# Designing against a DUF1795 protein: an edge strand, a methionine and a lysine

Target, a DUF1795 domain-containing protein from Bacteroidota: MKTNKLITVLFLLIISISHAQKEKTNSETRQFIDNGEMIQLNKDWNIKAEFNTSYGDVVSFFPVEAIDLKTNKKIKSLEIDMTLTNQLVGRSDKYFKSSWIDLNEVDEFIIFIEQYVIPNLKDKTEKNQSVTYIFNSREITFSFYIEKSSRRISIYLKDNGSTDNEHYFWTESQVSKIPELLTMLKEIK
Starting binder, a 66-residue minibinder: MDEGVTIKIERKDGRYVIDIINASPTDVEVIFRNAKTGEELRVFLPPGPSVVSLILTEKVFKRLFA

A model of the two together, with the target as the first chain:
């Protein structure tokens, strides 16, 4: 009896500690970049997938190879670059942030898009309700929202302990580009 | 006229980031040389659009460019 309650309490504490550690430690790619004295990032924009708004917000996904030039160690990854135009303070400032998804999480991202996003691009619900499918990685959250005839993706770059704030991008008009993103993700390897 | 290569330098989060953008259809090699010491850093970019970002600690940046 008491053993089961102790196991449940310990499990909840472990989940809380793991969640906090995941958000603090960032991706393995970011750690590799942050721990090096001299890092070269090779960015392949030939197979870039890009989403944008008419007012200048842009998010780009592309493969990257990070090289520590002192050790010649290399790591391959997916980079997400996001540029936001902020007009909340009465000016048009641009705020840039980069995040990375490690390749083992890219496999999970592909499965997410195939299982939850692609089949629902054309679905319409007859009920007055909404559905949100969420992919969560160490550095980003990718959400797909469905309400009647509305389809939206949202991309959230998490706070990684820098002075940069979280970055948030959403679009309804560019949801049709999701198949291009999926194709690019499958070509990374 | 070199329309296909752009170089931008900024300081971010205590480090120097040098972005090199090759928009041309040809390979490009960019050479950074310290005139006082002769130390070189060579960066190869494949045909465009391609980007190389160098992320350097302040110590390394000063050694190469100061």
């Amino acid at each position: 009896m008491k053993t089961n309650k102790l196991i449940t309490v310990l499990f909840l504490l472990i989940i809380s500690i793991s969640h906090a550690q995941k958000e603090k430690t960032n991706s393995e790619t970011r750690q590799f970049i942050d721990n090096g004295e001299m890092i070269q990032l090779n960015k392949d924009w030939n197979i870039k997938a890009e989403f944008n708004t008419s007012y200048g917000d842009v998010v780009s996904f592309f493969p990257v190879e990070a090289i520590d030039l002192k050790t010649n160690k290399k790591i391959k990854s997916l980079e997400i670059d996001m540029t936001l135009t902020n007009q909340l303070v009465g000016r048009s400032d641009k705020y840039f942030k980069s995040s990375w998804i490690d390749l083992n999480e890219v496999d999970e991202f592909i499965i997410f898009i195939e299982q939850y996003v692609i089949p629902n691009l054309k679905d319409k619900t007859e009920k007055n309700q909404s559905v949100t499918y969420i992919f969560n990685s160490r550095e980003i959250t990718f959400s797909f929202y469905i309400e009647k005839s509305s389809r939206r993706i949202s991309i959230y770059l998490k706070d990684n302990g820098s002075t940069d704030n979280e970055h948030y991008f959403w679009t309804e008009s560019q949801v049709s580009k999701i198949p291009e993103l999926l194709t690019m993700l499958k070509e990374i390897k | 006229m070199d329309e296909g290569v752009t170089i931008k330098i900024e300081r971010k989060d205590g480090r120097y980031v040098i972005d090199i953008i090759n928009a041309s259809p040809t390979d490009v090699e960019v050479i950074f040389r310290n005139a006082k010491t002769g130390e070189e850093l060579r960066v190869f970019l494949p045909p465009g659009p391609s980007v190389v970002s160098l992320i350097l600690t302040e110590k390394v940046f000063k050694r190469l460019f100061a």

The site centers on the target's strand from Met38 to Lys43, with Ile33 to Glu37 leading into it and Trp45 and Asn46 just beyond. The binder lays its strand 5 alongside. Backbone hydrogen bonds pair the binder's Val51, Ser53, Ile55 and Thr57 with the target's Lys43, Leu41, Ile39 and Glu37. Around that core, the binder's Leu41, Leu56 and Val60 touch the target's Met38, Pro49 rests against Trp45 and Asn46, and the side chain of Arg15 hydrogen-bonds to the backbone of Ile33, Asp34 and Gly36.

Every structure here is a model, and every binding outcome is a prediction scored from it, not a measurement. Each mutant is compared with the parent, the leading design at that point, and replaces it only if it is predicted to bind better.

## S53A, I55V and K59R

Can two strand 5 side chains be trimmed while helix 1 swaps one positive residue for another? Predicted binding is essentially unchanged, so the parent stays. Ala53 loses the hydrogen bond to the target's Lys43, and Val55 no longer reaches Leu41, but both backbone pairings survive. Arg59 gains a salt bridge with the target's Glu37, though it also sits near Lys70, a like charge. The gains and losses may simply offset each other.

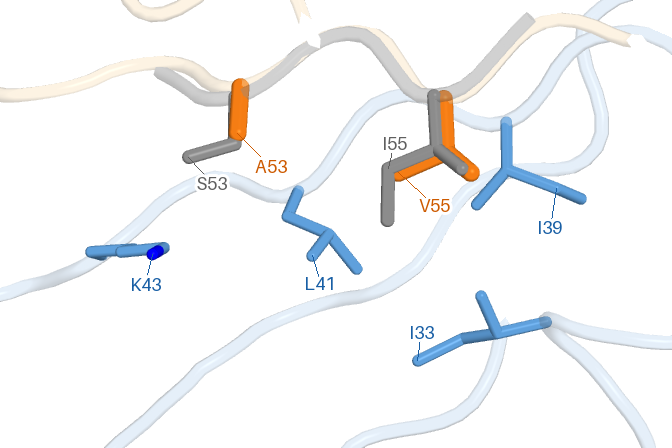
S53A and I55V near the target's Ile33, Ile39, Leu41 and Lys43, with old side chains in gray, new ones in orange and target residues in blue. Throughout, dashed lines are the polar contacts of just the one model drawn; some don't hold up in repeat predictions, and the text doesn't count them.

## D13E, L41V and I55V

What if a loop acid grows longer while Leu41 on strand 4 and Ile55 on strand 5 both shrink? The mutant is inferior by the score. Glu13 touches the target's Ser162 but remains close to Asp164, another acid. Val41 still meets Met38, and Val55 keeps both its backbone pairing and its touch on Leu41. The smaller side chains may fill the site less well, but the three changes can't be separated.

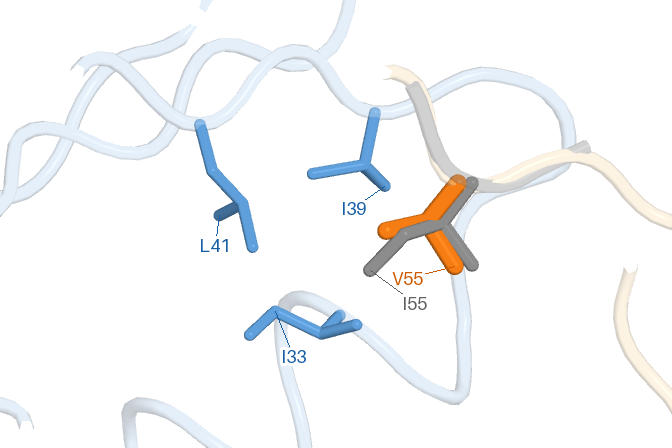
I55V beside the target's Ile33, Ile39 and Leu41.

## L41K, S53K and I55M

How does the strand surface take two lysines and a methionine? This mutant is expected to hurt binding badly. The model no longer places the binder with any confidence, so its new contacts can't be read. In the parent, Leu41 meets the target's Met38 and Ser53 lies near Lys43. A likely reason is charge: one lysine replaces a greasy contact, and the other arrives beside a lysine.

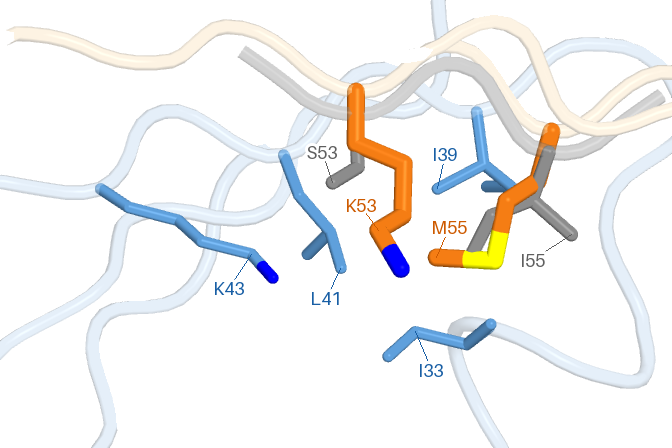
I55M and S53K, shown with the target's Ile33, Ile39, Leu41 and Lys43.

## I55L

Does the shape of the side chain at position 55, in the middle of strand 5, matter when its size is held constant? On its own, this change leaves predicted affinity about the same. Leu55 keeps the backbone pairing with the target's Ile39 and the contact with Leu41. Leucine and isoleucine are equally greasy and equal in size, which probably explains the tie.

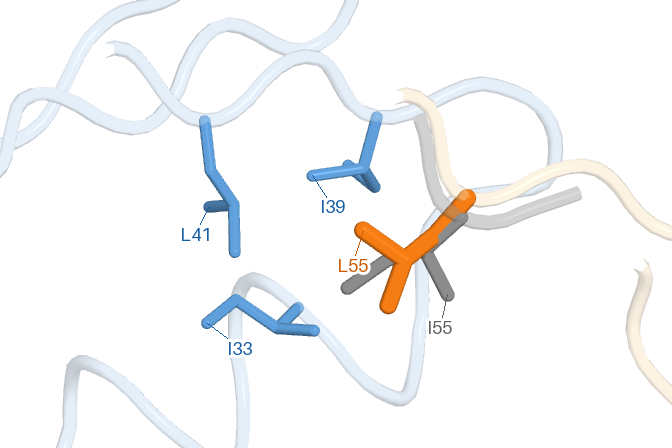
I55L against the target's Ile33, Ile39 and Leu41.

## P49H, S53Y and T57R

Can strand 5 and the loops at its two ends carry larger, more polar side chains? There is a large predicted loss, and the binder's placement becomes uncertain. The parent has Pro49 against the target's Trp45 and Asn46, Ser53 paired with Leu41, and Thr57 paired with Glu37. Three bulkier side chains may be too much to fit along this closely paired edge, though the mutant can't say which one matters most.

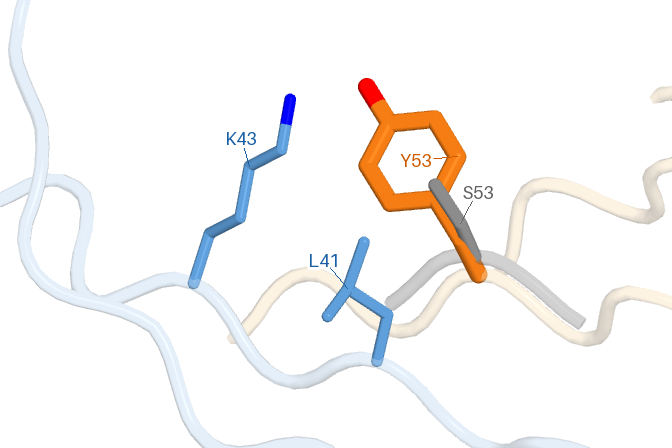
S53Y next to the target's Leu41 and Lys43.

## V51A, S53E and L56A

What if two greasy strand 5 residues are cut to alanine while Ser53 becomes an acid? Predicted binding holds level with the parent. Glu53 forms a salt bridge with the target's Lys43, a natural match of charges. Ala51 still touches Lys43 and Trp45, and Ala56 still touches Met38. Elsewhere, the binder's Leu41 loses Met38 while Leu54 and Leu64 gain it, and Ile21 reaches Trp45. The new contacts may make up for the trimming.

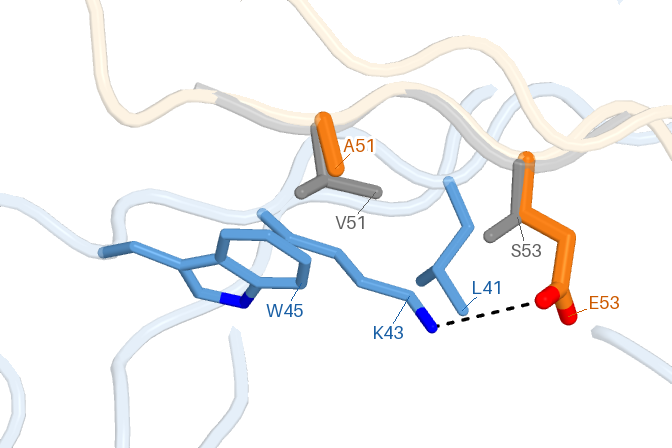
V51A and S53E around the target's Leu41, Lys43 and Trp45.

## K59R

Does arginine do more than lysine at position 59 on helix 1, where the parent's side chain has no lasting contact with the target? By itself, the change makes no real difference to the prediction. Arg59 forms a salt bridge with the target's Glu37 but also comes near the positive Lys70. That mix of attraction and repulsion may be why the new bridge brings no gain.

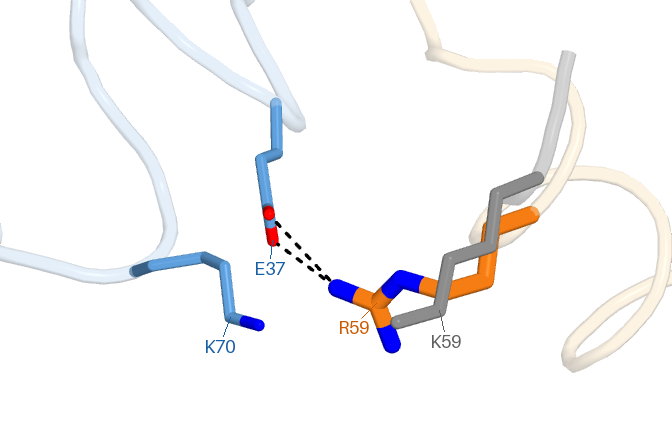
K59R between the target's Glu37 and Lys70.

## L54N

Can Leu54 on strand 5, which lies against the target's Gln40, be swapped for a polar residue of similar size? Predicted affinity is lower. Asn54 still touches Gln40, while Arg15, elsewhere on the binder, loses its contact with the target's Asp34. As this is a single change, the loss belongs to it, and the likeliest reason is that asparagine gives up leucine's greasy surface.

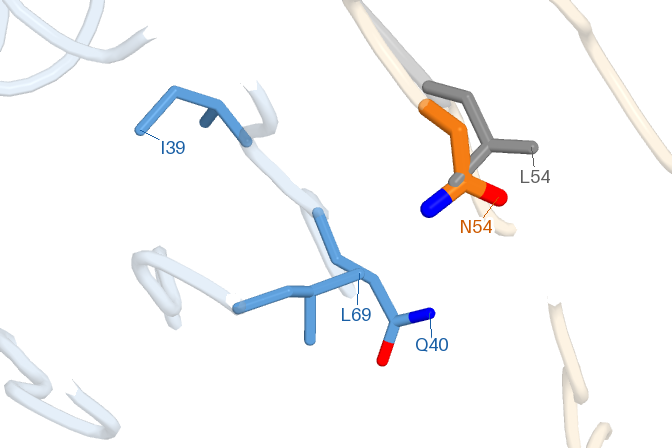
L54N near the target's Ile39, Gln40 and Leu69.

## V43Y, S50E and V60D

What happens when a tyrosine enters strand 4, a glutamate starts strand 5 and an aspartate replaces Val60 on helix 1? Predicted binding is sharply reduced, and the modelled complex is no longer reliable. Val43 and Ser50 have only faint contact with the target in the parent, but Val60 touches Glu37 and Met38. An acid there would face Glu37's like charge, a plausible cause, though the other two changes may share the blame.

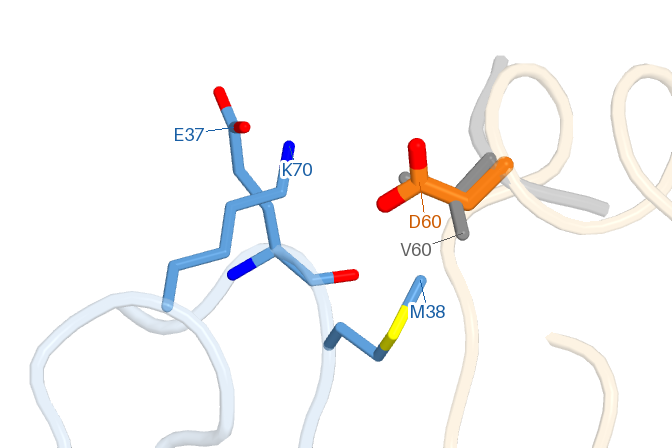
V60D facing the target's Glu37, Met38 and Lys70.

## K12R

Lys12 on strand 1 forms a salt bridge with the target's Asp164, away from the central strand. Would arginine, also positive, serve better? The score barely moves. Arg12 leaves Asp164 and lies against Phe96 instead. One outlying contact replaces another, which may be why the prediction stays level.

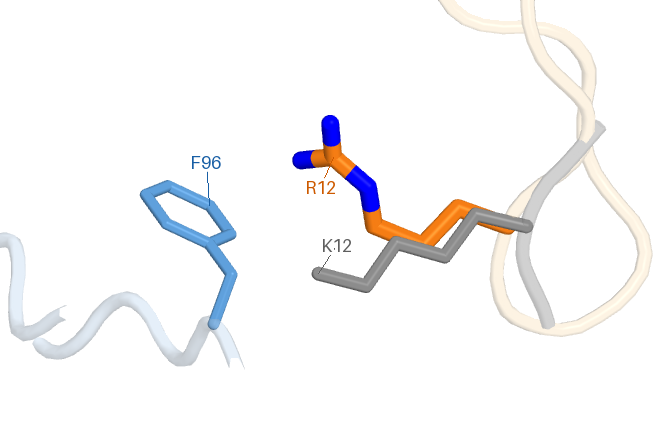
K12R by the target's Phe96, with the old binder laid onto the new pose.

## K12H

And if position 12 becomes histidine, which is usually only weakly charged? Again, predicted binding is unchanged. His12 makes no lasting contact with the target, so the salt bridge to Asp164 disappears with nothing in its place. This bridge at the rim appears to add little to the prediction.

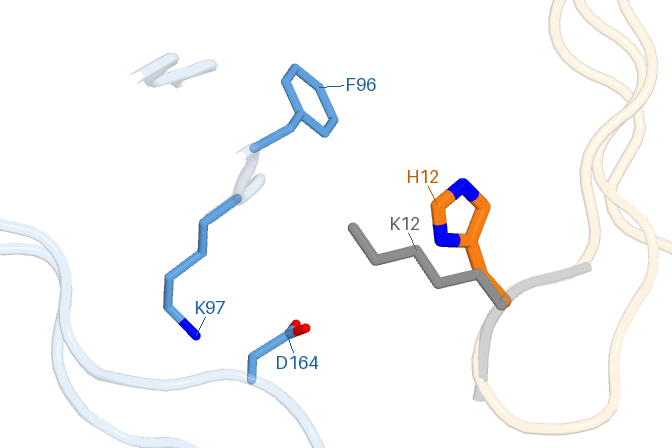
K12H near the target's Phe96, Lys97 and Asp164.

## R15K, A23M and I55V

Can a slimmer positive residue on strand 2, a larger greasy one in a loop and a smaller one in strand 5 work together? Predicted binding is improved, and the mutant becomes the parent, carrying Lys15, Met23 and Val55 forward. Lys15 keeps the side-chain hydrogen bonds to the backbone of the target's Ile33, Asp34 and Gly36. Val55 keeps its pairing with Ile39 and now touches Ile33 rather than Leu41. Met23 makes no lasting contact. The better fit against Ile33 may help, but the credit can't be divided.

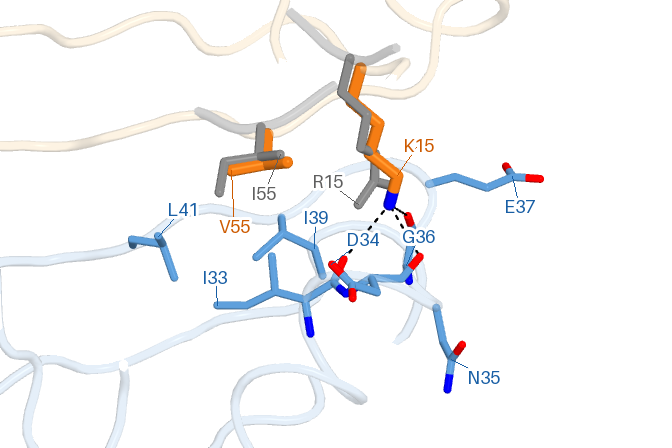
R15K and I55V among target residues Ile33 to Glu37, Ile39 and Leu41.

## K15R, L41V and S53A

What if Arg15 returns to the new parent while Leu41 and Ser53 are trimmed? The mutant is predicted to bind less well. Arg15 keeps the backbone hydrogen bonds and regains contact with the target's Asp34. Ala53, however, loses the hydrogen bond to Lys43, Val55 loses Ile33, and Pro49 loses Asn46. The lost contacts fit a weaker prediction, but no single change can be blamed.

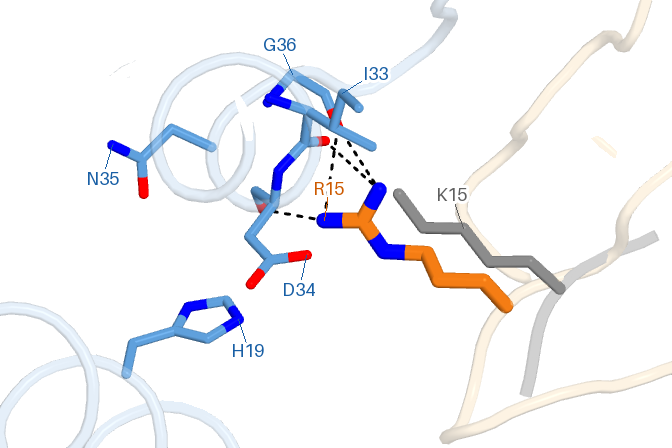
K15R near the target's His19, Ile33, Asp34, Asn35 and Gly36.

## K59R on the new parent

Does the helix 1 arginine behave differently now that the background has changed? It doesn't: predicted affinity stays where it was. Arg59 again bridges to the target's Glu37 and again sits close to Lys70. The same balance of opposite and like charges is a reasonable explanation.

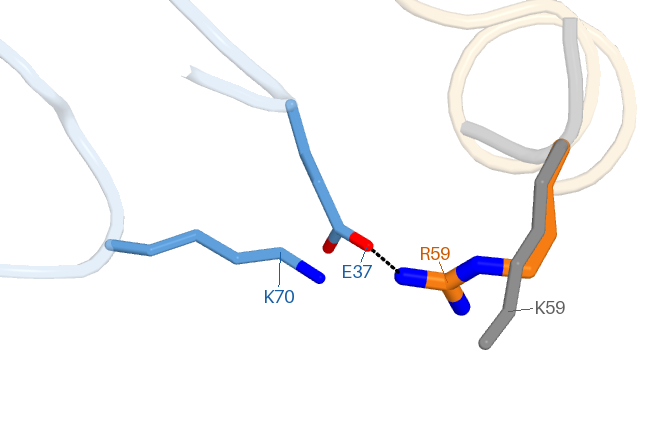
K59R in the new background, with the target's Glu37 and Lys70.

## L56K

Leu56, near the end of strand 5, rests on the target's Met38. Can a lysine take its place? This one change is expected to hurt severely, and the model loses confidence in where the binder sits. The probable reason is that a charged side chain is a poor partner for greasy Met38.

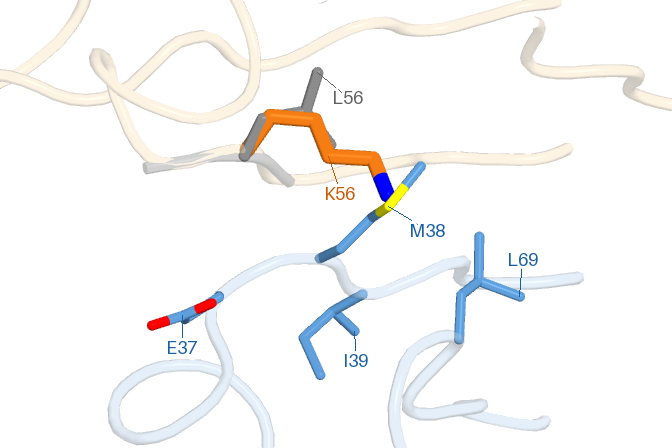
L56K near the target's Glu37, Met38, Ile39 and Leu69, with the mutant laid onto the earlier design's pose.

## P49E, L54E and V55A

Will the strand 5 edge accept two acids and an alanine? The mutant is far inferior by the score. The binder settles in a different place, and all three positions lose their contacts: Pro49 with the target's Trp45 and Asn46, Leu54 with Gln40, and Val55 with Ile33 and Ile39. Swapping greasy surface for negative charge probably weakens the original site, though the changes arrive together.

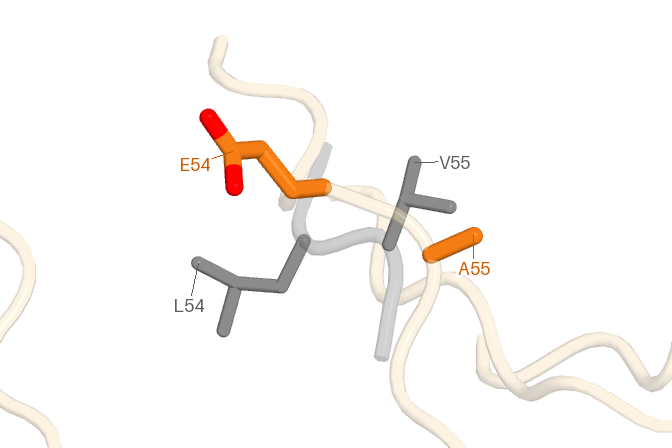
V55A and L54E with the old binder laid onto the new pose, where no target residue is close enough to be drawn.

## P47T

Pro47 sits in the loop before strand 5, with only a faint touch on the target's Asn46. Does threonine suit that spot? Predicted binding is improved, and Thr47 joins the parent. The contacts don't explain it: Thr47 touches Asn46 just as faintly, and neighboring Pro49 even loses its contact with that residue. The cause remains open.

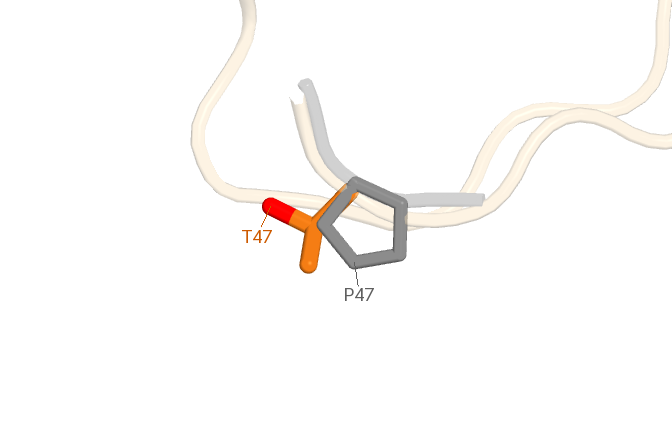
P47T in its loop, with no target residue close enough to be drawn.

## The final design

The last parent is the best design overall, and its predicted binding is far better than the start's. It carries R15K, A23M, P47T and I55V.

Final binder: MDEGVTIKIERKDGKYVIDIINMSPTDVEVIFRNAKTGEELRVFLPTGPSVVSLVLTEKVFKRLFA

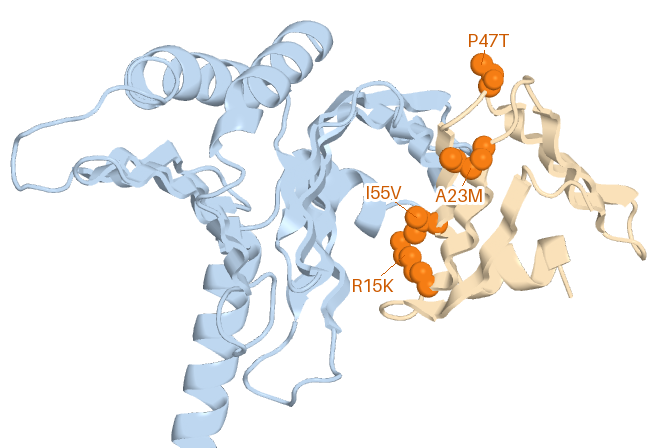
The whole final complex, with the target in pale blue, the binder in pale orange and the side chains that differ from the start as orange spheres.

## What this target wants from a binder

The predictions favor a strand laid along the target's Met38 to Lys43, held by backbone pairing from positions 51, 53, 55 and 57. Position 55 accepts leucine in place of isoleucine, and valine appears in the improved design, though also in a weaker mutant. Methionine and alanine there occur only in groups that fail badly.

Greasy side chains are the safest choice around the target's Met38 and Gln40. Leu56 should not become lysine, although alanine is tolerated alongside other changes. Leu54 should not become asparagine, and glutamate there appears in a failed group. Leucine is the cautious choice at 41, since both groups with valine are weaker and the one with lysine is far worse. Val60 is best left greasy near Glu37.

At position 53, beside the target's Lys43, serine is dependable. Glutamate and alanine can each hold level in company, while lysine and tyrosine appear only in groups with large losses. Position 15 wants a positive side chain that can reach the backbone of Ile33, Asp34 and Gly36, and lysine does this in the final design.

Charge at the rim earns little: changing Lys12 or Lys59 leaves the prediction level. Pro49 is worth keeping against Trp45, as both groups that replace it fail. Threonine at 47 is favored for reasons the contacts don't reveal.